The target is the dinitrogenase iron-molybdenum cofactor biosynthesis protein of Acidaminococcus fermentans.

Target sequence: MKLAVTYDPKNGEIFQHFGRTEYFKVYDLADGKVQKAEVCSTQGQGHGALVGVLRQLGAEAVICGGIGGGAQEGLKKAGIAFYGGCSGQADQAVEDFLADKLQYQEDIQCDHHGEHHHGECHH

Starting nanobody, numbered sequentially along the chain: EVQLVESGGGLVQPGGSLRLSCAASGFTFRYFDMSWVRQAPGKGLEWIGRIRRNGKTDYNPSLESLVTISRDNSKNTLYLQMNSLRAEDTATYYCARLVGDGPSGFDPDSFYWGQGTTVTVSS

Backbone model:
């Protein structure tokens, strides 16, 4: 299985804005372990093209922070699962995923969570 | 491509039992949560339950005593065991791979549904 993470190579953290990520870290998962990982550039491709980048990378799922409704819909149509509202070290999030203890926001609507929002919720 | 194929439906008498199967392909089944949903004739979709990748289950409280969800990761197969069936359990039953959604809310826009298998409970 290939699991992607929106990635900040400067600090190894999950990049918080799906639509603006310049990198994905792609993990090959097998036998409950990370077999290898590679940092992949989005090559400056913008918001609407990132789902296509994940498809080309063969990702079956993505871990991210905030994610807008358009990107969510695109991932759903591409058959790519997403785990939003995640933060911290990318490598740790993948270990938590493998251990089935990843903390993510179910039913995420945007990076503003809670009750009704009046601000922009999309990236 | 993700494909989900349900089987095992048919005619059963009230009080009877039935086991439904869902064959999954086109994704790494063991890493995804799976769900069962049903639709009675002329009614909306009703969430039955979810089995997580670690085997933990969550059920619709109104159905919890009647159903058991299980999975066999070696066969890429999801199961629904139904017992003590009643006429109101007559429905088309679908397996689903929900993307980005948790058990806190039913989301019928979650993408990969099978064609369904029909269960008719009639005396």
């Amino acid at each position: 299985m290939k699991l992607a993470v929106t990635y900040d190579p400067k600090n190894g953290e999950i990049f918080q804005h799906f639509g603006r990520t310049e990198y994905f870290k792609v993990y090959d998962l097998a036998d409950g372990k990370v077999q290898k990982a590679e940092v992949c550039s989005t090559q400056g491709q913008g918001h609407g093209a990132l789902v296509g980048v994940l498809r080309q990378l063969g990702a079956e799922a993505v871990i991210c922070g905030g994610i807008g409704g358009g990107a969510q819909e695109g991932l759903k149509k591409a058959g790519i699962a997403f785990y939003g509202g995640c933060s911290g070290q990318a490598d740790q999030a993948v270990e938590d995923f493998l251990a089935d203890k990843l903390q993510y926001q179910e039913d995420i609507q945007c990076d503003h969570h809670g009750e009704h929002h009046h601000g922009e919720c999309h990236h | 491509e993700v494909q989900l194929v349900e089987s095992g439906g048919g005619l059963v008498q009230p009080g009877g039992s039935l086991r439904l199967s869902c064959a999954a392909s086109g994704f790494t089944f063991r890493y995804f949560d799976m769900s069962w949903v049903r639709q009675a004739p002329g009614k909306g979709l009703e969430w039955i339950g979810r089995i997580r990748r670690n085997g933990k289950t969550d059920y619709n409280p109104s159905l919890e005593s009647l159903v058991t969800i299980s999975r066999d990761n070696s066969k890429n197969t999801l199961y629904l065991q139904m017992n003590s069936l009643r006429a109101e359990d007559t429905a088309t039953y679908y397996c689903a791979r929900l993307v980005g959604d948790g058990p806190s809310g039913f989301d019928p826009d979650s993408f990969y549904w099978g064609q369904g298998t029909t269960v008719t409970v009639s005396s």

Every structure and binding outcome here is predicted by computation, and none has been measured.

What happens when R97N shortens an arginine in the binder's CDR3? The substitution is predicted to be strongly deleterious. Arg97 donates a hydrogen bond to the backbone of target Gly79, and with asparagine the nanobody can no longer be placed reliably. The shorter, uncharged side chain probably cannot span the gap.

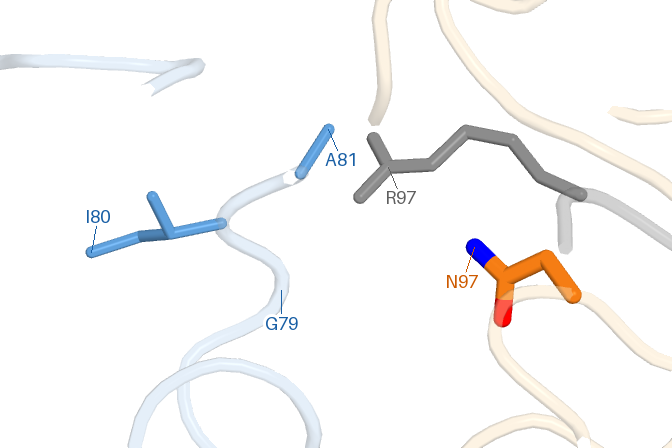
R97N beside target Gly79, Ile80 and Ala81, with the old side chain gray, the new one orange and target residues blue. Here and below, any dashes link polar atoms that lie close in one sampled model; only those that persist from model to model count as bonds in the text.

How does the starting design respond to F111S in CDR3? The predicted effect is neutral, so Phe111 stays. Neither side chain holds a steady contact with the target. Elsewhere, gains and losses may cancel: binder Tyr31 meets target Leu98, for example, while binder Thr28 loses its hydrogen bonding to target Glu60.

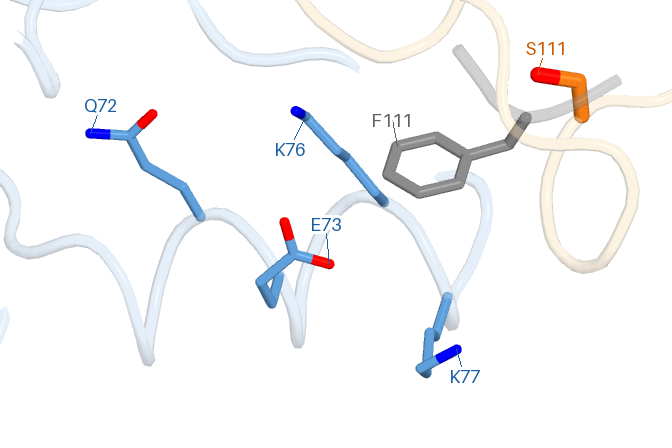
F111S with target Gln72, Glu73, Lys76 and Lys77.

What about Y31W in CDR1 together with R53K in CDR2? This pair is expected to hurt badly. Binder Tyr31 rests against a hydrophobic patch of target Met1, Leu29 and Phe97, while binder Arg53 hydrogen-bonds to the Phe97 backbone and forms a salt bridge with target Asp100. Both substitutions preserve chemical class, yet the variant has no dependable binding mode. This round alone cannot separate their effects.

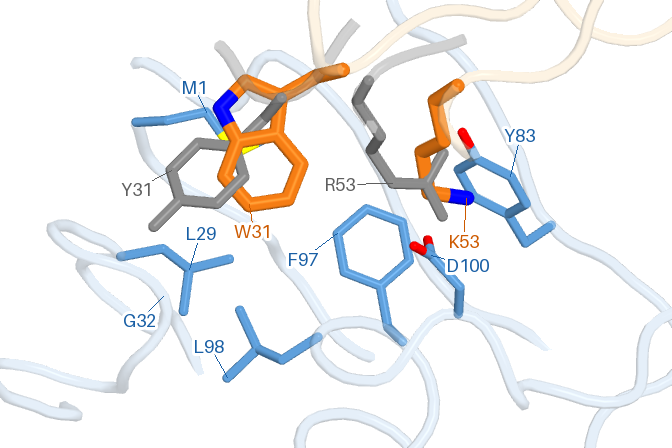
Y31W and R53K near target Met1, Leu29, Phe97 and Asp100.

How do N54D in CDR2 and V99I in CDR3 fare together? They are computed to be unfavorable, and the complex becomes uncertain. In the current lead, Asn54 hydrogen-bonds to target Asp100, and Val99 leans on target Lys76. The new aspartate might repel Asp100, or the larger isoleucine might crowd its neighbors.

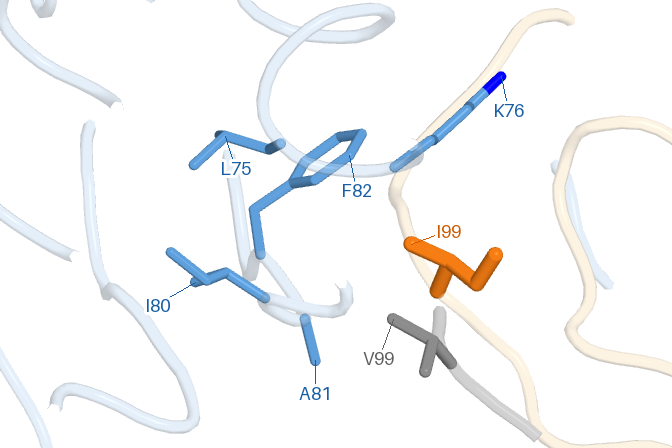
V99I among target Leu75, Lys76, Ile80, Ala81 and Phe82.

Does G102N, which gives a CDR3 glycine a side chain, make a difference? It is predicted to be neutral and is not kept. Binder Gly102 only grazes target Glu106 and Asp107, and asparagine merely brushes the latter. A close approach between the negative charges of binder Asp101 and target Asp107 disappears, with no evident benefit.

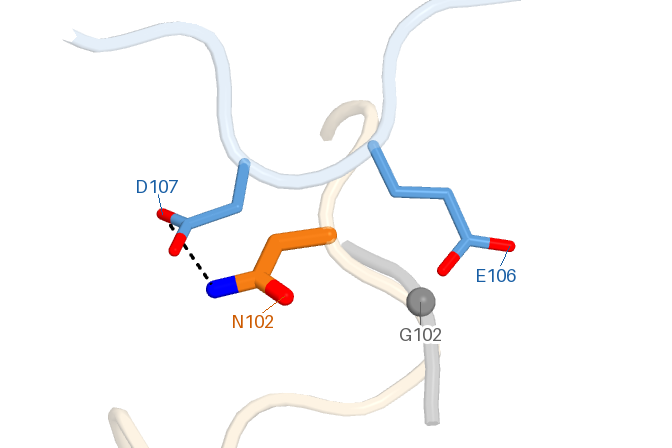
G102N beside target Glu106 and Asp107.

What does R52P do in CDR2? The computed effect is highly unfavorable. Binder Arg52 forms a salt bridge with target Asp100, and the proline variant finds no convincing position on the target. Proline removes the charge and restricts the backbone, either of which could be responsible.

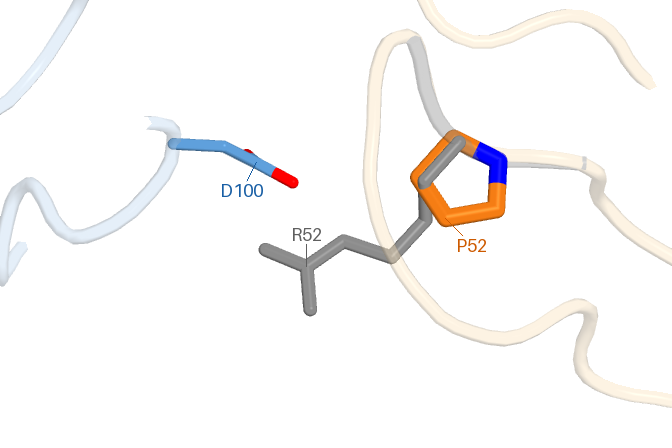
R52P near target Asp100, with the two designs superimposed.

And if P103G takes a proline out of CDR3? This is expected to help, and the variant becomes the current lead. Binder Pro103 lies against target Glu106, whereas glycine only skims Glu106 and its neighbor Asp107. Binder Tyr112 also loses its hydrogen bond to the backbone of target Gly79. The contacts do not explain the gain, though a more flexible loop may settle with less strain.

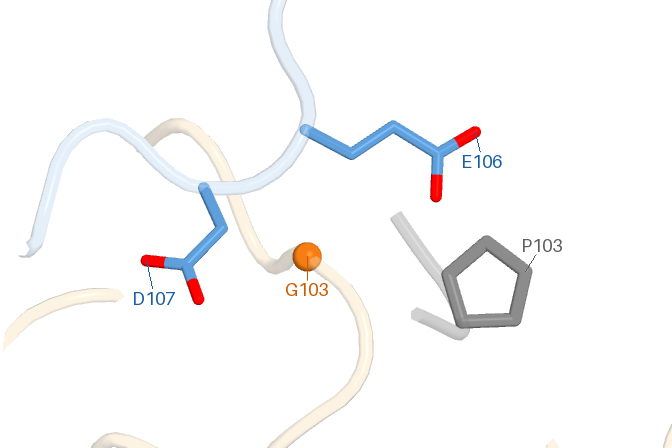
P103G near target Glu106 and Asp107, with the two designs superimposed.

What follows from R53N in CDR2? It is predicted to be severely deleterious, leaving no trustworthy model of the complex. Binder Arg53 lies along target Phe97 and Asp100, bonding to the backbone of one and pairing with the charge of the other. Asparagine probably lacks the length and charge for that job.

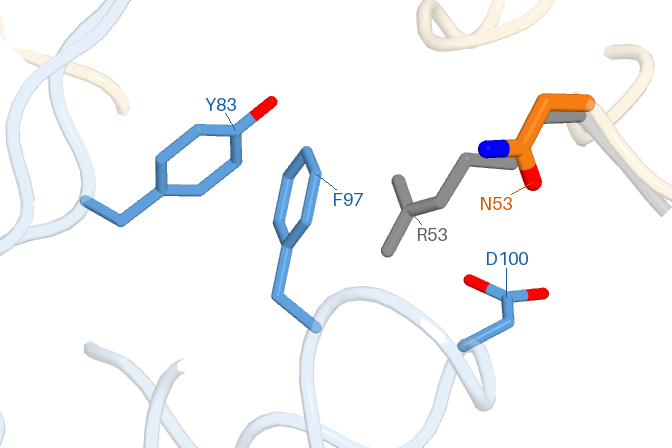
R53N with target Tyr83, Phe97 and Asp100, shown in the earlier design's pose.

How does the current lead take T28R in CDR1 combined with R53Y? The combination is expected to hurt greatly, and its placement is unresolved. Binder Thr28 touches target Met1 and hydrogen-bonds to target Glu60, a fit that a long arginine may disturb. Tyrosine at binder position 53 cannot make the salt bridge to target Asp100. Either change could account for the loss.

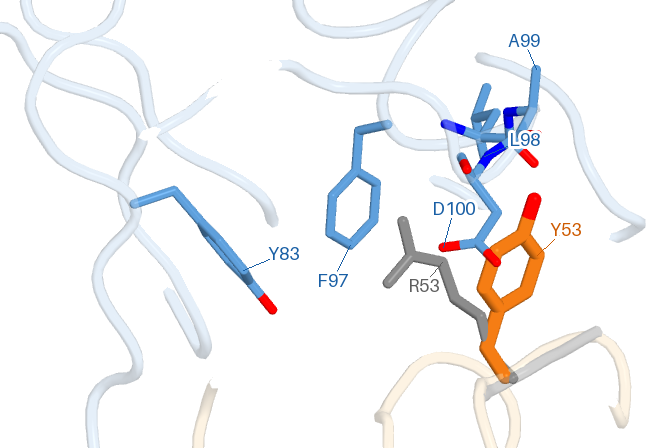
R53Y with target Tyr83, Phe97, Leu98 and Asp100, shown in the earlier design's pose.

What if G100F and S110F bring two aromatic rings into CDR3? Together they are computed to be very unfavorable. Binder Gly100 and Ser110 both sit at the edge of contact with target Lys76, and Gly100 also approaches target Phe82. The variant cannot be docked with confidence, perhaps because one or both rings distort the loop.

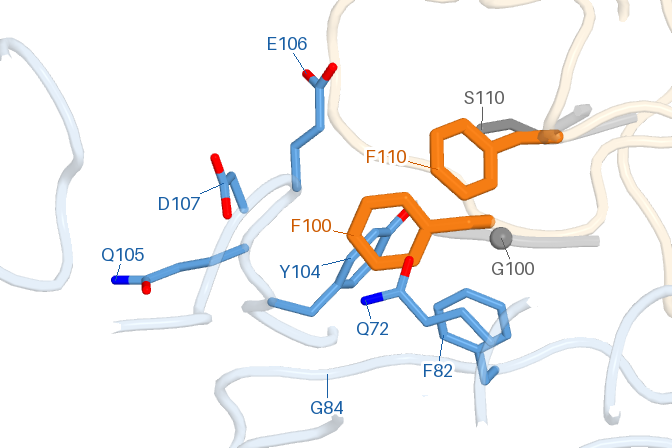
G100F and S110F near target Gln72, Phe82, Tyr104 and Glu106.

What does R53K do by itself? It is predicted to be neutral, and the current lead retains arginine. Lysine reproduces the packing, the hydrogen bond to the backbone of target Phe97 and the salt bridge with target Asp100, so a long, positive side chain seems sufficient. That points to Y31W as the likely problem in the third round, although the current lead has since acquired P103G.

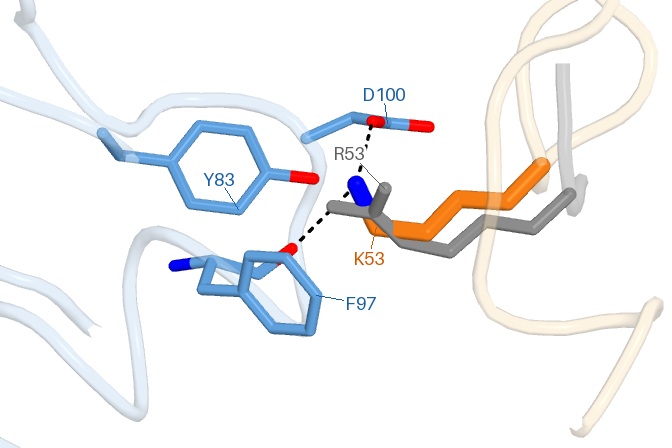
R53K beside target Tyr83, Phe97 and Asp100.

How does pairing N54G in CDR2 with D101S in CDR3 turn out? The pair is predicted to be beneficial, and both substitutions are carried forward. Binder Gly54 uses its backbone to keep a hydrogen bond to target Asp100, and binder Arg52 gains one to that residue's backbone.

Binder Asp101 lay against target Glu106, Asp107 and Ile108. Ser101 now also touches target Phe82 and hydrogen-bonds to the target backbone at Gln105 and Asp107. Elsewhere, binder Asp107 and Ser110 engage target Lys76. Removing a negative charge beside an acidic loop plausibly helps, but neither substitution is tested alone.

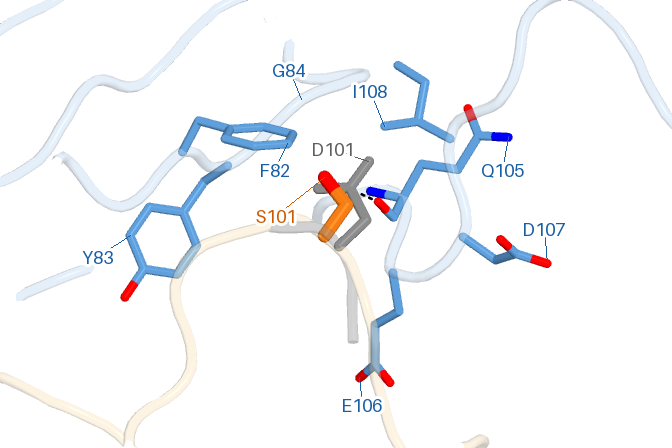
D101S among target Phe82, Gln105, Glu106, Asp107 and Ile108.

What is the effect of G100K in CDR3? It is expected to hurt. Lysine makes fuller contact with target Phe82 than glycine does, but target Lys76 loses its bonds to binder Asp107 and Ser110 and pairs with binder Asp109 instead. Binder Ser101 also trades target Ile108 for Tyr104. A large residue here may rearrange the loop, which would also fit the round containing G100F.

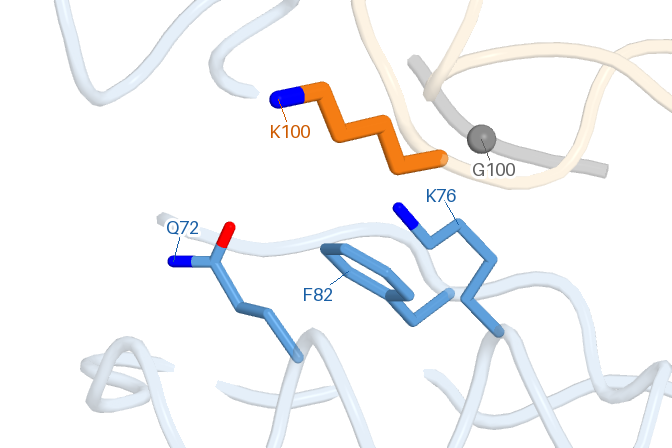
G100K with target Gln72, Lys76 and Phe82.

What comes of F32N in CDR1 plus R97S in CDR3? A strongly deleterious effect is predicted, with no well-defined complex. Binder Phe32 nestles against target Met1, Glu60 and Ala81, and binder Arg97 reaches the backbone of target Gly79. Small polar replacements probably sacrifice both interactions, though the share due to F32N is unknown.

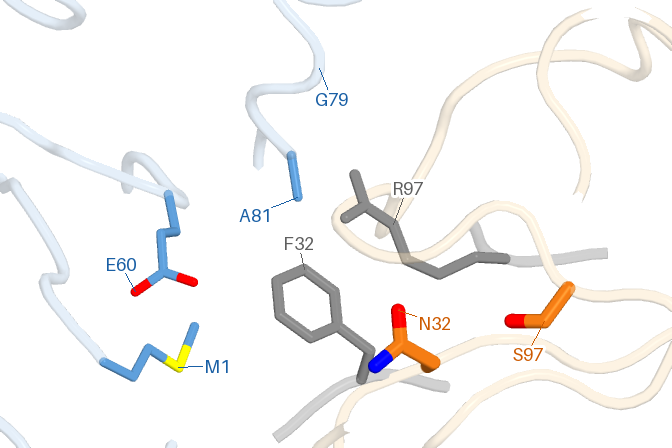
F32N and R97S near target Met1, Glu60, Gly79 and Ala81.

How about R53I in CDR2 alongside G102S in CDR3? This pairing is computed to be markedly unfavorable, and the binder's position becomes unclear. Isoleucine cannot replace the salt bridge from binder Arg53 to target Asp100. Serine might also disturb the backbone hydrogen bond that now joins binder Gly102 to target Glu106, so the cause remains open.

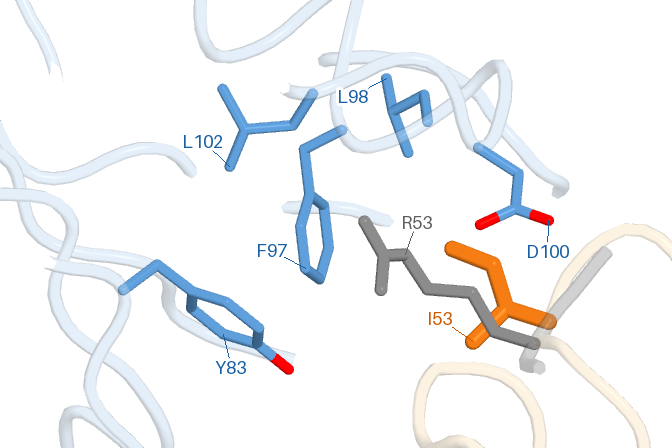
R53I among target Tyr83, Phe97, Leu98, Asp100 and Leu102.

Does trimming a CDR3 side chain with S110G change anything? It is expected neither to help nor to hurt, and Ser110 remains. The serine's hydrogen bond to target Lys76 is lost, and glycine makes no lasting contact in its place. That bond apparently contributes little, perhaps because water can replace it.

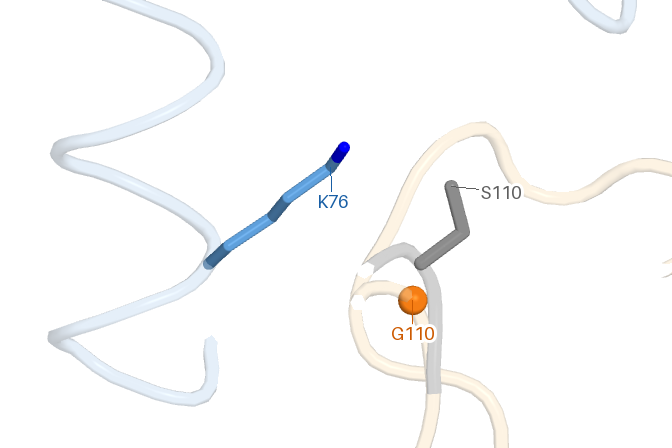
S110G beside target Lys76.

What happens when V99D puts a charge in place of a CDR3 valine? The substitution is computed to be highly favorable and joins the current lead. Asp99 keeps the valine's backbone hydrogen bond with target Phe82 but sits against target Ala81 instead of Lys76. The backbone of binder Gly102 now bonds to Lys76, which releases binder Asp107 and Ser110, and binder Phe111 settles onto target Lys77 and Gly79. Since Asp99 makes no salt bridge to the target, the gain may come from this reseating of the loop.

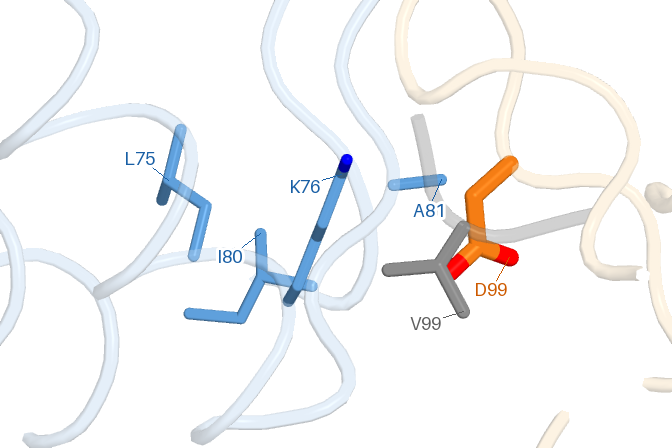
V99D with target Leu75, Lys76, Ile80 and Ala81.

How do T28R in CDR1 and S101T in CDR3 behave together? They are expected to hurt severely, and no reliable arrangement emerges. Binder Ser101 fits against target Phe82 and Ile108 and bonds to the target backbone at Phe82, Gly84 and Gln105, where an added methyl group could clash. Arginine could equally disrupt the bonds from binder Thr28 to target Glu60. T28R appears in two very unfavorable pairs, but never alone.

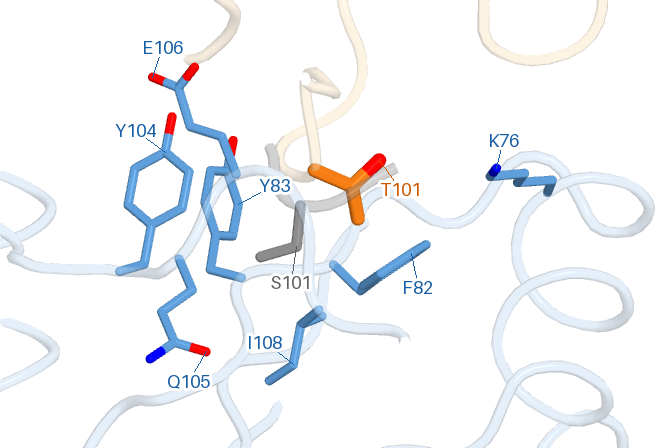
S101T near target Phe82, Tyr104, Gln105 and Ile108.

The best design overall carries N54G, V99D, D101S and P103G. It is predicted to be far more favorable than the starting nanobody, and its interface is modelled with confidence.

Final sequence: EVQLVESGGGLVQPGGSLRLSCAASGFTFRYFDMSWVRQAPGKGLEWIGRIRRGGKTDYNPSLESLVTISRDNSKNTLYLQMNSLRAEDTATYYCARLDGSGGSGFDPDSFYWGQGTTVTVSS

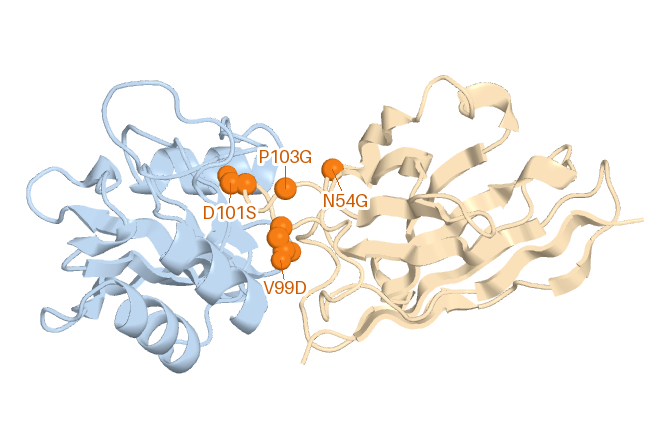
The whole final complex, with the target pale blue, the binder pale orange and the side chains that differ from the start as orange spheres.

Against this target, the predictions favor a binder that uses all three CDRs. In CDR1, the aromatic Tyr31 and Phe32 cover the patch around target Met1, while the small, polar Thr28 bonds to target Glu60. In CDR2, they favor positive charge facing target Asp100, with arginine at position 52 and arginine or lysine at 53, followed by a glycine that bonds through its backbone.

In CDR3, the favored pattern is a long Arg97 reaching target Gly79, aspartate at 99 and a small, neutral Ser101 following the target backbone around Phe82, and glycines at 100 and 103. In this arrangement, binder Phe111 can lie against target Lys77 and Gly79.

The predictions argue against shortening binder Arg97, placing proline at 52, removing the charge at 53 or adding bulk at 100. On the weaker evidence of paired substitutions, they also discourage arginine at 28, tryptophan at 31, loss of the ring at 32 and acidic side chains at 54 or 101, where they would face the target's own negative charges.